# Mutants of a minibinder against a carboxymuconolactone decarboxylase-like protein

The starting design was a 64-residue minibinder whose three helices lay against a largely helical surface of the target, a carboxymuconolactone decarboxylase-like domain-containing protein. All structures and binding effects described here were computed, not measured.

Target sequence: MENKRLNMYKAAPELYKAMMSLENALQQTSLTPIEKELIKIRASQINGCAFCLNMHTRDARKIGETEQRIYLLNAWHEAGDLYSESEKAILRLTEEITLISKGGVSAETYQHAEKVLGVSKLAEVIMAAVVINGWNRIAISTELPID

Starting design: GPTRAELLEAAKRALRDAHADDDNEGNLRVVRDLKEMAENMNPSQLRFFISFVAYGDPRFKPYL

Folding the sequences together gives this model.
């Protein structure tokens, strides 16, 4: 199916460049490649972004993520030790940031993430979640097709 | 699959083709800045970049 909505790069090149600057800055964080892909996949699952899910699940596999961890990510709460304590803190925070209108980020989630990750990595997770949510919204609003 | 070097070259080609007859100084600055950013992108970021810039162009499908 041909996409009949605008191409954000062509329609607003300066705004696209600004989004890419944020994306590029995330390369300089302490977040591991796997942690970044978990954030991206989980937010994309919640937002229903097929374009982003297709890309980031492929990328996760290329850097060594397992099929089991990808398939069970939407149920990580029930997956026991399949995800580490750091990963669980990241995932809970990502979910609450993505579902921001459902009550924000709870004090429990914030405080636990701060203890497990430290302030610097907490800030990096918050920003990574913000950026992927931005890309999800762009991709969904413009109906970007998968492959 | 494509190497990082091949993805980088494809990203630069996508930028060049998208602005082939563009003389807008702001857009040309965007192109320059994005080419510079692309030099530091990993393969995942390059594929994401190509997907947006070369959106719908079948010449770039092999890189995705």
């Amino acid at each position: 199916m041909e996409n009949k909505r605008l191409n954000m790069y062509k329609a607003a090149p300066e705004l696209y460049k600004a989004m890419m600057s944020l994306e590029n800055a995330l390369q300089q964080t302490s977040l591991t490649p796997i942690e970044k892909e978990l954030i991206k996949i989980r937010a994309s699952q919640i937002n229903g972004c097929a374009f982003c899910l297709n890309m980031h699940t492929r990328d996760a596999r290329k850097i060594g993520e397992t099929e089991q961890r990808i398939y069970l990510l939407n149920a990580w709460h029930e997956a026991g030790d399949l995800y580490s304590e750091s990963e669980k803190a990241i995932l809970r925070l990502t979910e609450e940031i993505t579902l921001i209108s459902k009550g924000g980020v709870s004090a429990e989630t914030y405080q636990h993430a701060e203890k497990v990750l430290g302030v610097s990595k907490l800030a990096e997770v918050i920003m990574a979640a913000v950026v992927i949510n931005g890309w999800n919204r762009i991709a969904i609003s413009t109906e970007l097709p998968i492959d | 699959g494509p190497t990082r070097a091949e993805l980088l070259e494809a990203a630069k080609r996508a930028l060049r083709d998208a602005h082939a007859d563009d003389d807008n100084e702001g857009n040309l600055r965007v192109v320059r800045d994005l080419k510079e950013m692309a030099e530091n992108m990993n393969p995942s970021q390059l594929r994401f970049f190509i997907s947006f810039v070369a959106y719908g162009d079948p010449r770039f499908k092999p890189y995705l």

Binder helix 1 rested on target Y9 through L15 and H19. Helix 2 ran along target P13 to S21, with binder D33 forming a salt bridge to target K17. Helix 3 set F48 and F52 against a hydrophobic patch around target W135. This sequence served as the first working design.

## 1. L34P

The L34P mutant was predicted to be far less able to bind the target. Binder L34, in helix 2, had lain against target Y9, Y16, K17 and M20, and the mutant could not be placed reliably. Proline lacks a backbone amide hydrogen and probably disrupted the helix.

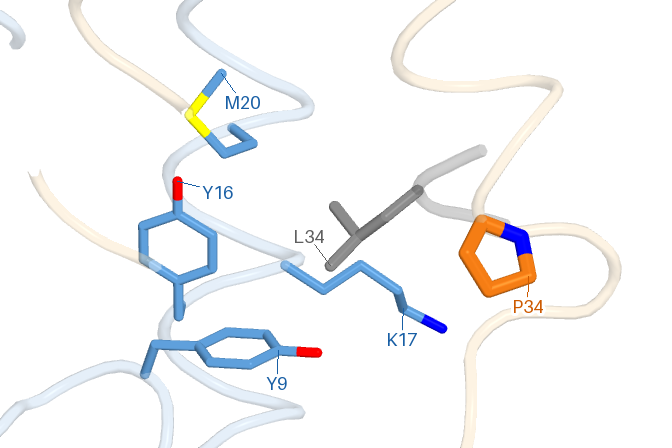
L34P laid onto the earlier pose, with the old side chain gray, the new one orange and target Y9, Y16, K17 and M20 blue. Here and below, any dashes link polar atoms that lie close in one sampled model; the discussion ignores those that don't recur across predictions.

## 2. V30M+F49A

With V30M+F49A, the computed verdict was severe impairment. Binder V30 in helix 2 had touched target P13, E14 and K17, and binder F49 in helix 3 had covered target M20. No dependable binding mode emerged. Either crowding by methionine or a cavity left by alanine could have been responsible.

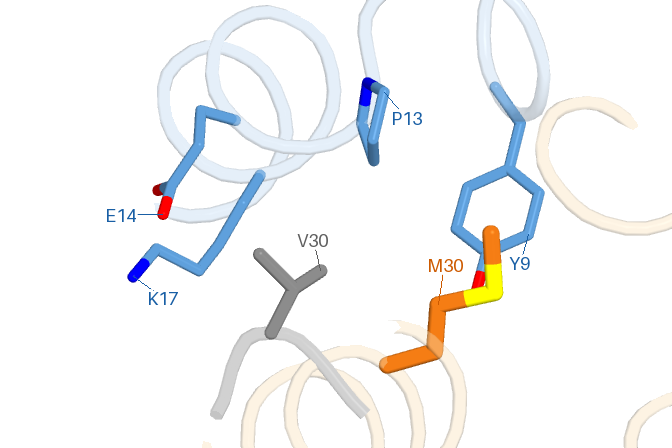
V30M laid onto the earlier pose, beside target Y9, P13, E14 and K17.

## 3. L15E

L15E on the binder sent predicted binding far below that of the working design. The helix 1 leucine had leaned on target Y9, whereas the mutant's placement was uncertain. Burying a carboxylate beside that ring was probably costly.

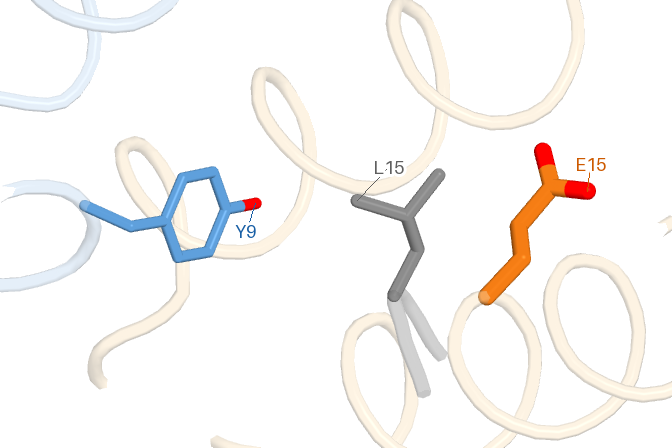
L15E laid onto the earlier pose, next to target Y9.

## 4. N40Y+Q45D

In the model, N40Y+Q45D appeared to leave the binder much worse at binding. Binder N40 in helix 2 had only grazed target N24, while binder Q45 in helix 3 had met target Q27. Without a trustworthy complex, the effects of the bulkier tyrosine and the shorter, charged aspartate remained unclear.

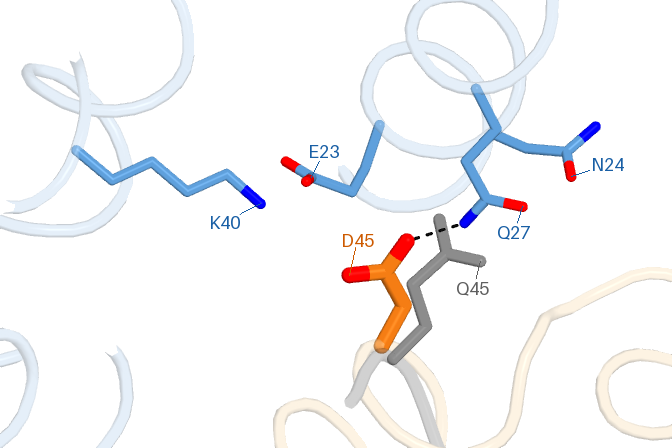
Q45D with target E23, N24, Q27 and K40.

## 5. R47A+L64E

Once R47A+L64E was made, the binder was expected to grip more loosely than the working design. Binder R47 in helix 3 had formed a salt bridge with target D59, despite sitting near the positive K62, and the binder's terminal L64 had made a backbone hydrogen bond to target R58. The mutant's orientation was unresolved. Losing the salt bridge was a plausible cause, although neither mutation was tested alone.

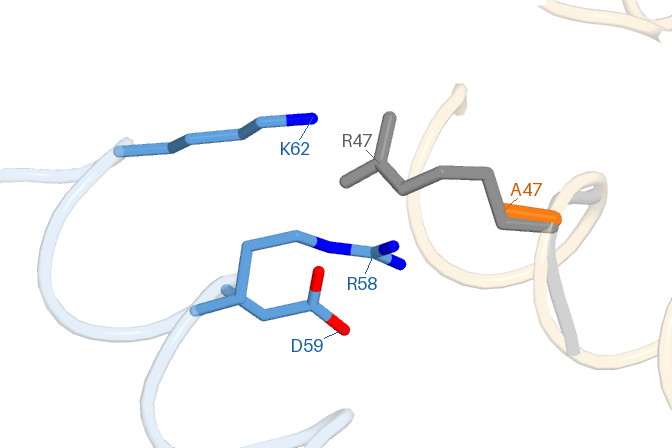
R47A with target R58, D59 and K62.

## 6. F52M

The F52M mutant was predicted to be about as able to bind as the working design, and was not kept. Binder F52 in helix 3 had contacted target Y16, W135, I138 and L144. Methionine exchanged target I138 for F51 and lost a backbone hydrogen bond to target N7. A flexible hydrophobic chain apparently could stand in for the ring.

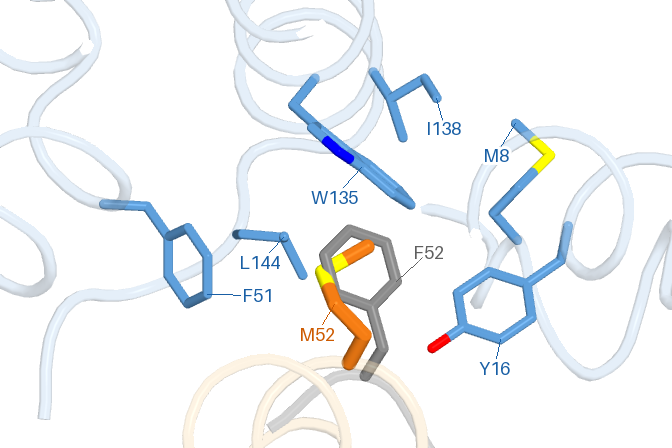
F52M among target M8, Y16, F51, W135, I138 and L144.

## 7. H19F

With H19F, the computed verdict was improvement, and the mutant became the working design. The helix 1 histidine had touched and hydrogen-bonded to target Y9. Phenylalanine gave up that bond but spread across target Y9, K10 and P13, while binder A18 gained contact with target Y9 and K10. Broader nonpolar coverage seemed to outweigh the lost bond.

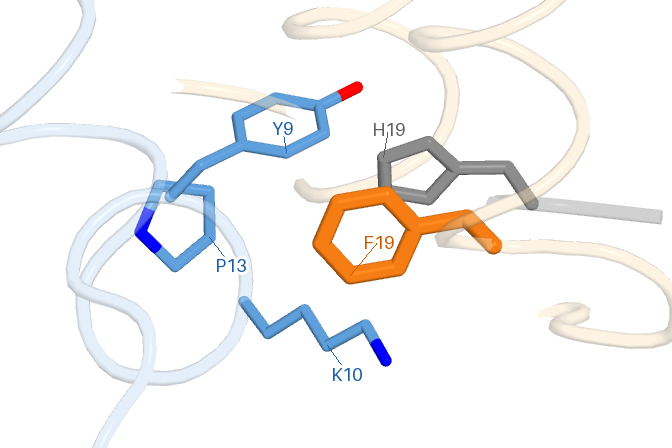
H19F with target Y9, K10 and P13.

## 8. L34M+Y55P

L34M+Y55P raised predicted binding above that of the working design, and both mutations were carried forward. Binder M34 kept the leucine's partners. In the loop after helix 3, Y55 had hydrogen-bonded to target N3 and the backbone of R5 to N7, whereas proline touched only target L144. The contacts did not explain the gain; proline may have stiffened the loop, or methionine may have fitted better.

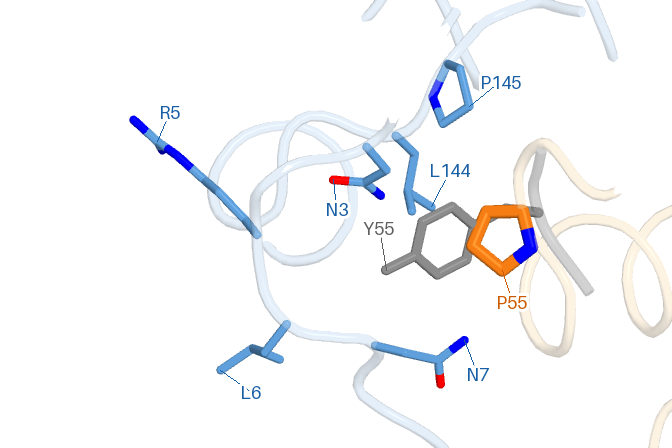
Y55P with target N3, R5, L6, N7, L144 and P145.

## 9. N40T+F49V

In the model, N40T+F49V appeared to leave the binder far better at binding, and both mutations entered the working design. Binder N40 had lacked a stable partner, but T40 hydrogen-bonded to target N24 and made a backbone hydrogen bond with target Q27. Binder V49 retained contact with target M20, and binder Q45 gained a hydrogen bond to target Q27. The new polar bonds, easier seating of the smaller valine, or both may have contributed.

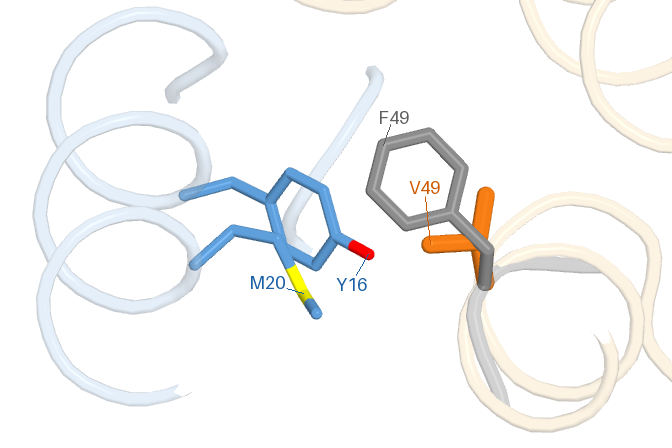
F49V with target Y16 and M20.

## 10. N24D+M41F

Once N24D+M41F was made, the binder was expected to grip about as tightly as before, and the pair was not kept. Binder loop position 24 had no lasting target contact in either form. Binder F41, also in a loop, preserved the methionine's contact with target M20 and added target N24, suggesting that another large hydrophobic residue was acceptable.

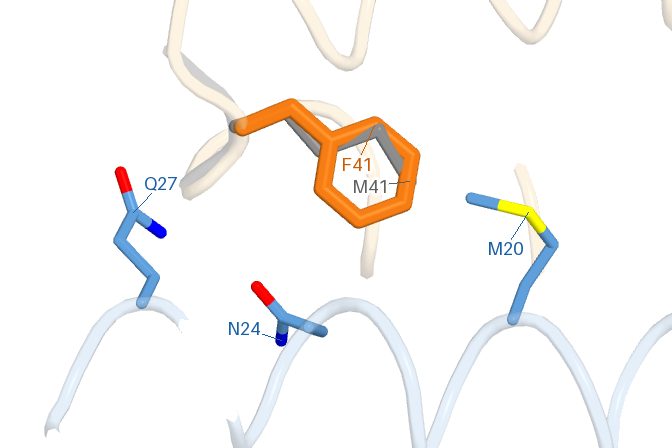
M41F with target M20, N24 and Q27.

## 11. F48V

The F48V mutant was predicted to be less able to bind. Binder F48 in helix 3 had nestled among target M20, F51, M55 and W135. Valine no longer reached target F51 and probably underfilled this hydrophobic site.

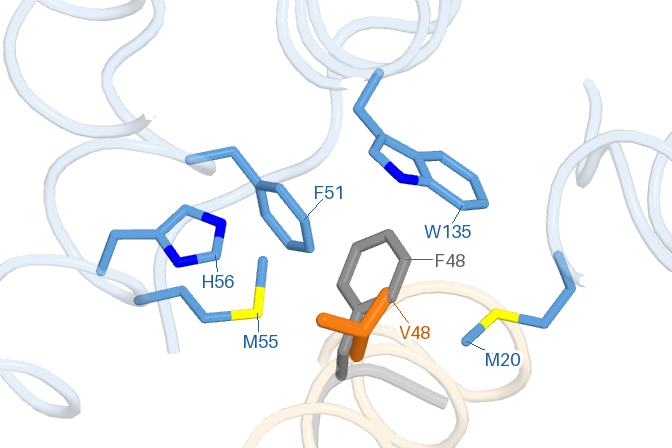
F48V with target M20, F51, M55, H56 and W135.

## 12. M41T

With M41T, the computed verdict was severe impairment. Threonine lost the methionine's contact with target M20 and merely brushed target N24 and Q27. Although binder N42 gained bonds to target Q27, the distant binder L15 lost target Y9. The short, polar side chain may therefore have let the whole binder shift.

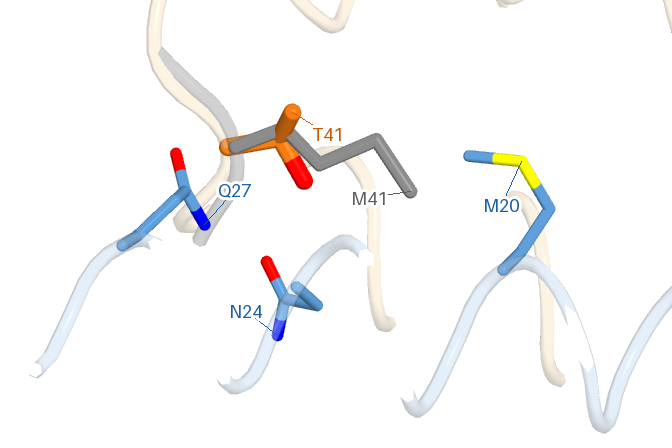
M41T with target M20, N24 and Q27.

## 13. L15W

L15W on the binder lowered predicted binding sharply. Tryptophan kept the leucine's packing and backbone hydrogen bond with target Y9, so the local contacts offered no explanation. Binder V30 lost contact with target K17, hinting that the large ring displaced the neighbouring helix.

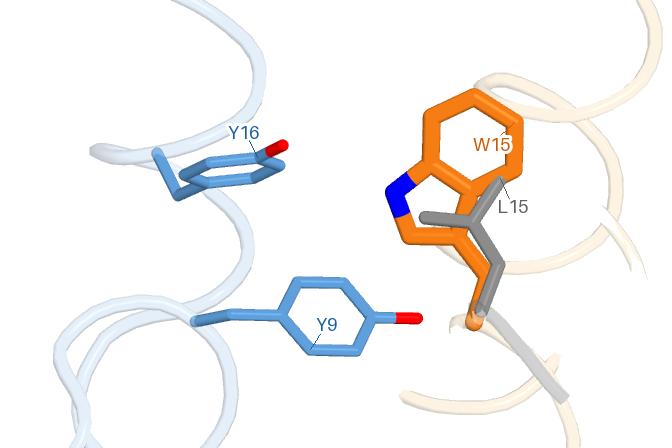
L15W with target Y9 and Y16.

## 14. N42Q+G56R

In the model, N42Q+G56R appeared to leave binding no better or worse, and neither loop mutation was kept. Binder Q42 engaged target Q27, which asparagine had scarcely reached, and binder R56 met target P145, where glycine had made no steady contact. Lost hydrogen bonds from binder T40 and S44 to target N24 and D59, respectively, may have offset these additions.

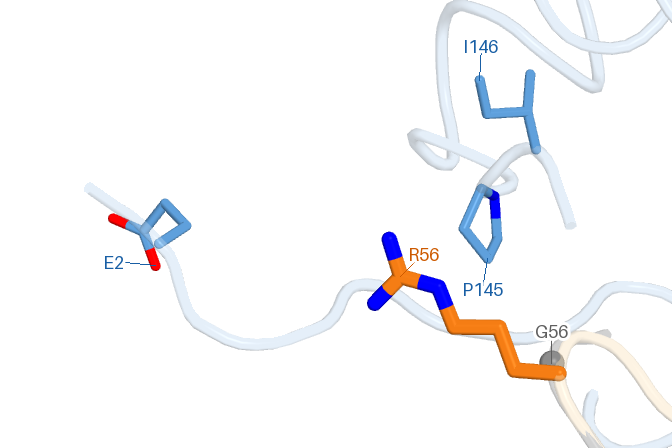
G56R with target E2, P145 and I146.

## 15. L15H+F48V

Once L15H+F48V was made, the binder was expected to grip far more loosely than the working design. Binder H15 still touched and hydrogen-bonded to target Y9, while binder V48 lost target M20 and F51. The decline exceeded that of F48V alone, suggesting that the more polar histidine added a penalty in this combination.

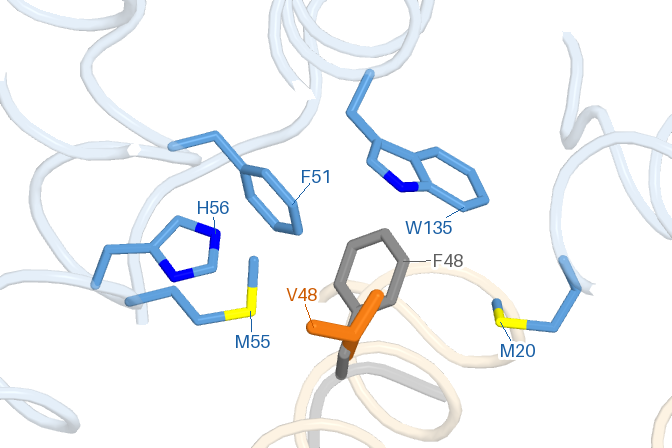
F48V, here paired with L15H, beside target M20, F51, M55, H56 and W135.

## 16. Q45E

The Q45E mutant was predicted to be about equally able to bind, and was not kept. Glutamate maintained the contacts with target Q27 and traded a hydrogen bond to the backbone of target E23 for one to target N24. This polar site apparently tolerated a charge on a side chain of the same length.

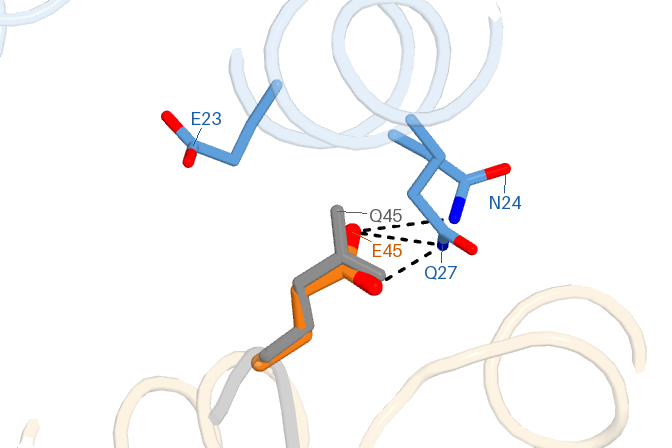
Q45E with target E23, N24 and Q27.

## 17. A18W+G56R

With A18W+G56R, the computed verdict was impairment. Binder W18 in helix 1 touched target Y9 and K10, just as alanine had. Binder R56 added contact with target P145 and hydrogen bonds to the backbone of target M1 and I146. Because G56R had also occurred in a neutral pair, tryptophan's bulk was the likelier cause, though it was not isolated.

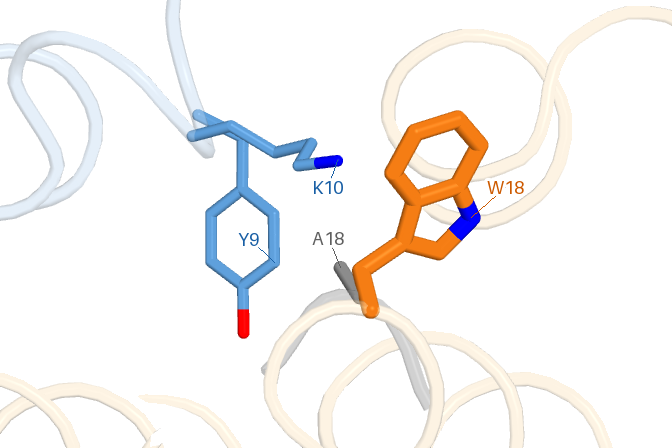
A18W with target Y9 and K10.

## The resulting design and the target's preferences

The best design was mutant 9, which carried H19F+L34M+N40T+F49V+Y55P. It was predicted to bind far better than the start, with a confidently modelled interface.

Final design: GPTRAELLEAAKRALRDAFADDDNEGNLRVVRDMKEMAETMNPSQLRFVISFVAPGDPRFKPYL

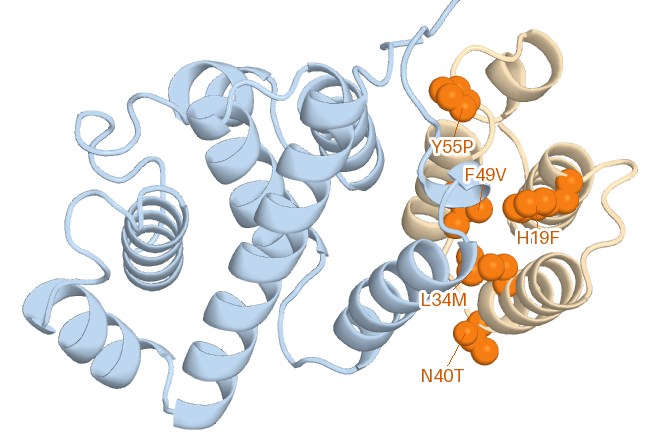
The final complex, with the target pale blue, the binder pale orange and side chains differing from the start as orange spheres.

The predictions favored a hydrophobic binder face running from target Y9 past M20 to W135. Near target Y9, this meant binder L15, a small residue at 18 and phenylalanine at 19. Around target M20, it meant large hydrophobic residues at binder positions 34 and 41, with valine sufficient at 49. Near target W135, binder position 48 preferred phenylalanine to valine, while 52 accepted phenylalanine or methionine.

At the polar edge, the favored design placed binder T40 and glutamine or glutamate at 45 by target N24 and Q27, and retained salt bridges from binder D33 and R47 to target K17 and D59. Binder M34 with P55, and T40 with V49, were supported only as pairs. The predictions disfavored proline within helix 2, charged or oversized residues at binder position 15, and short side chains at 41 and 48.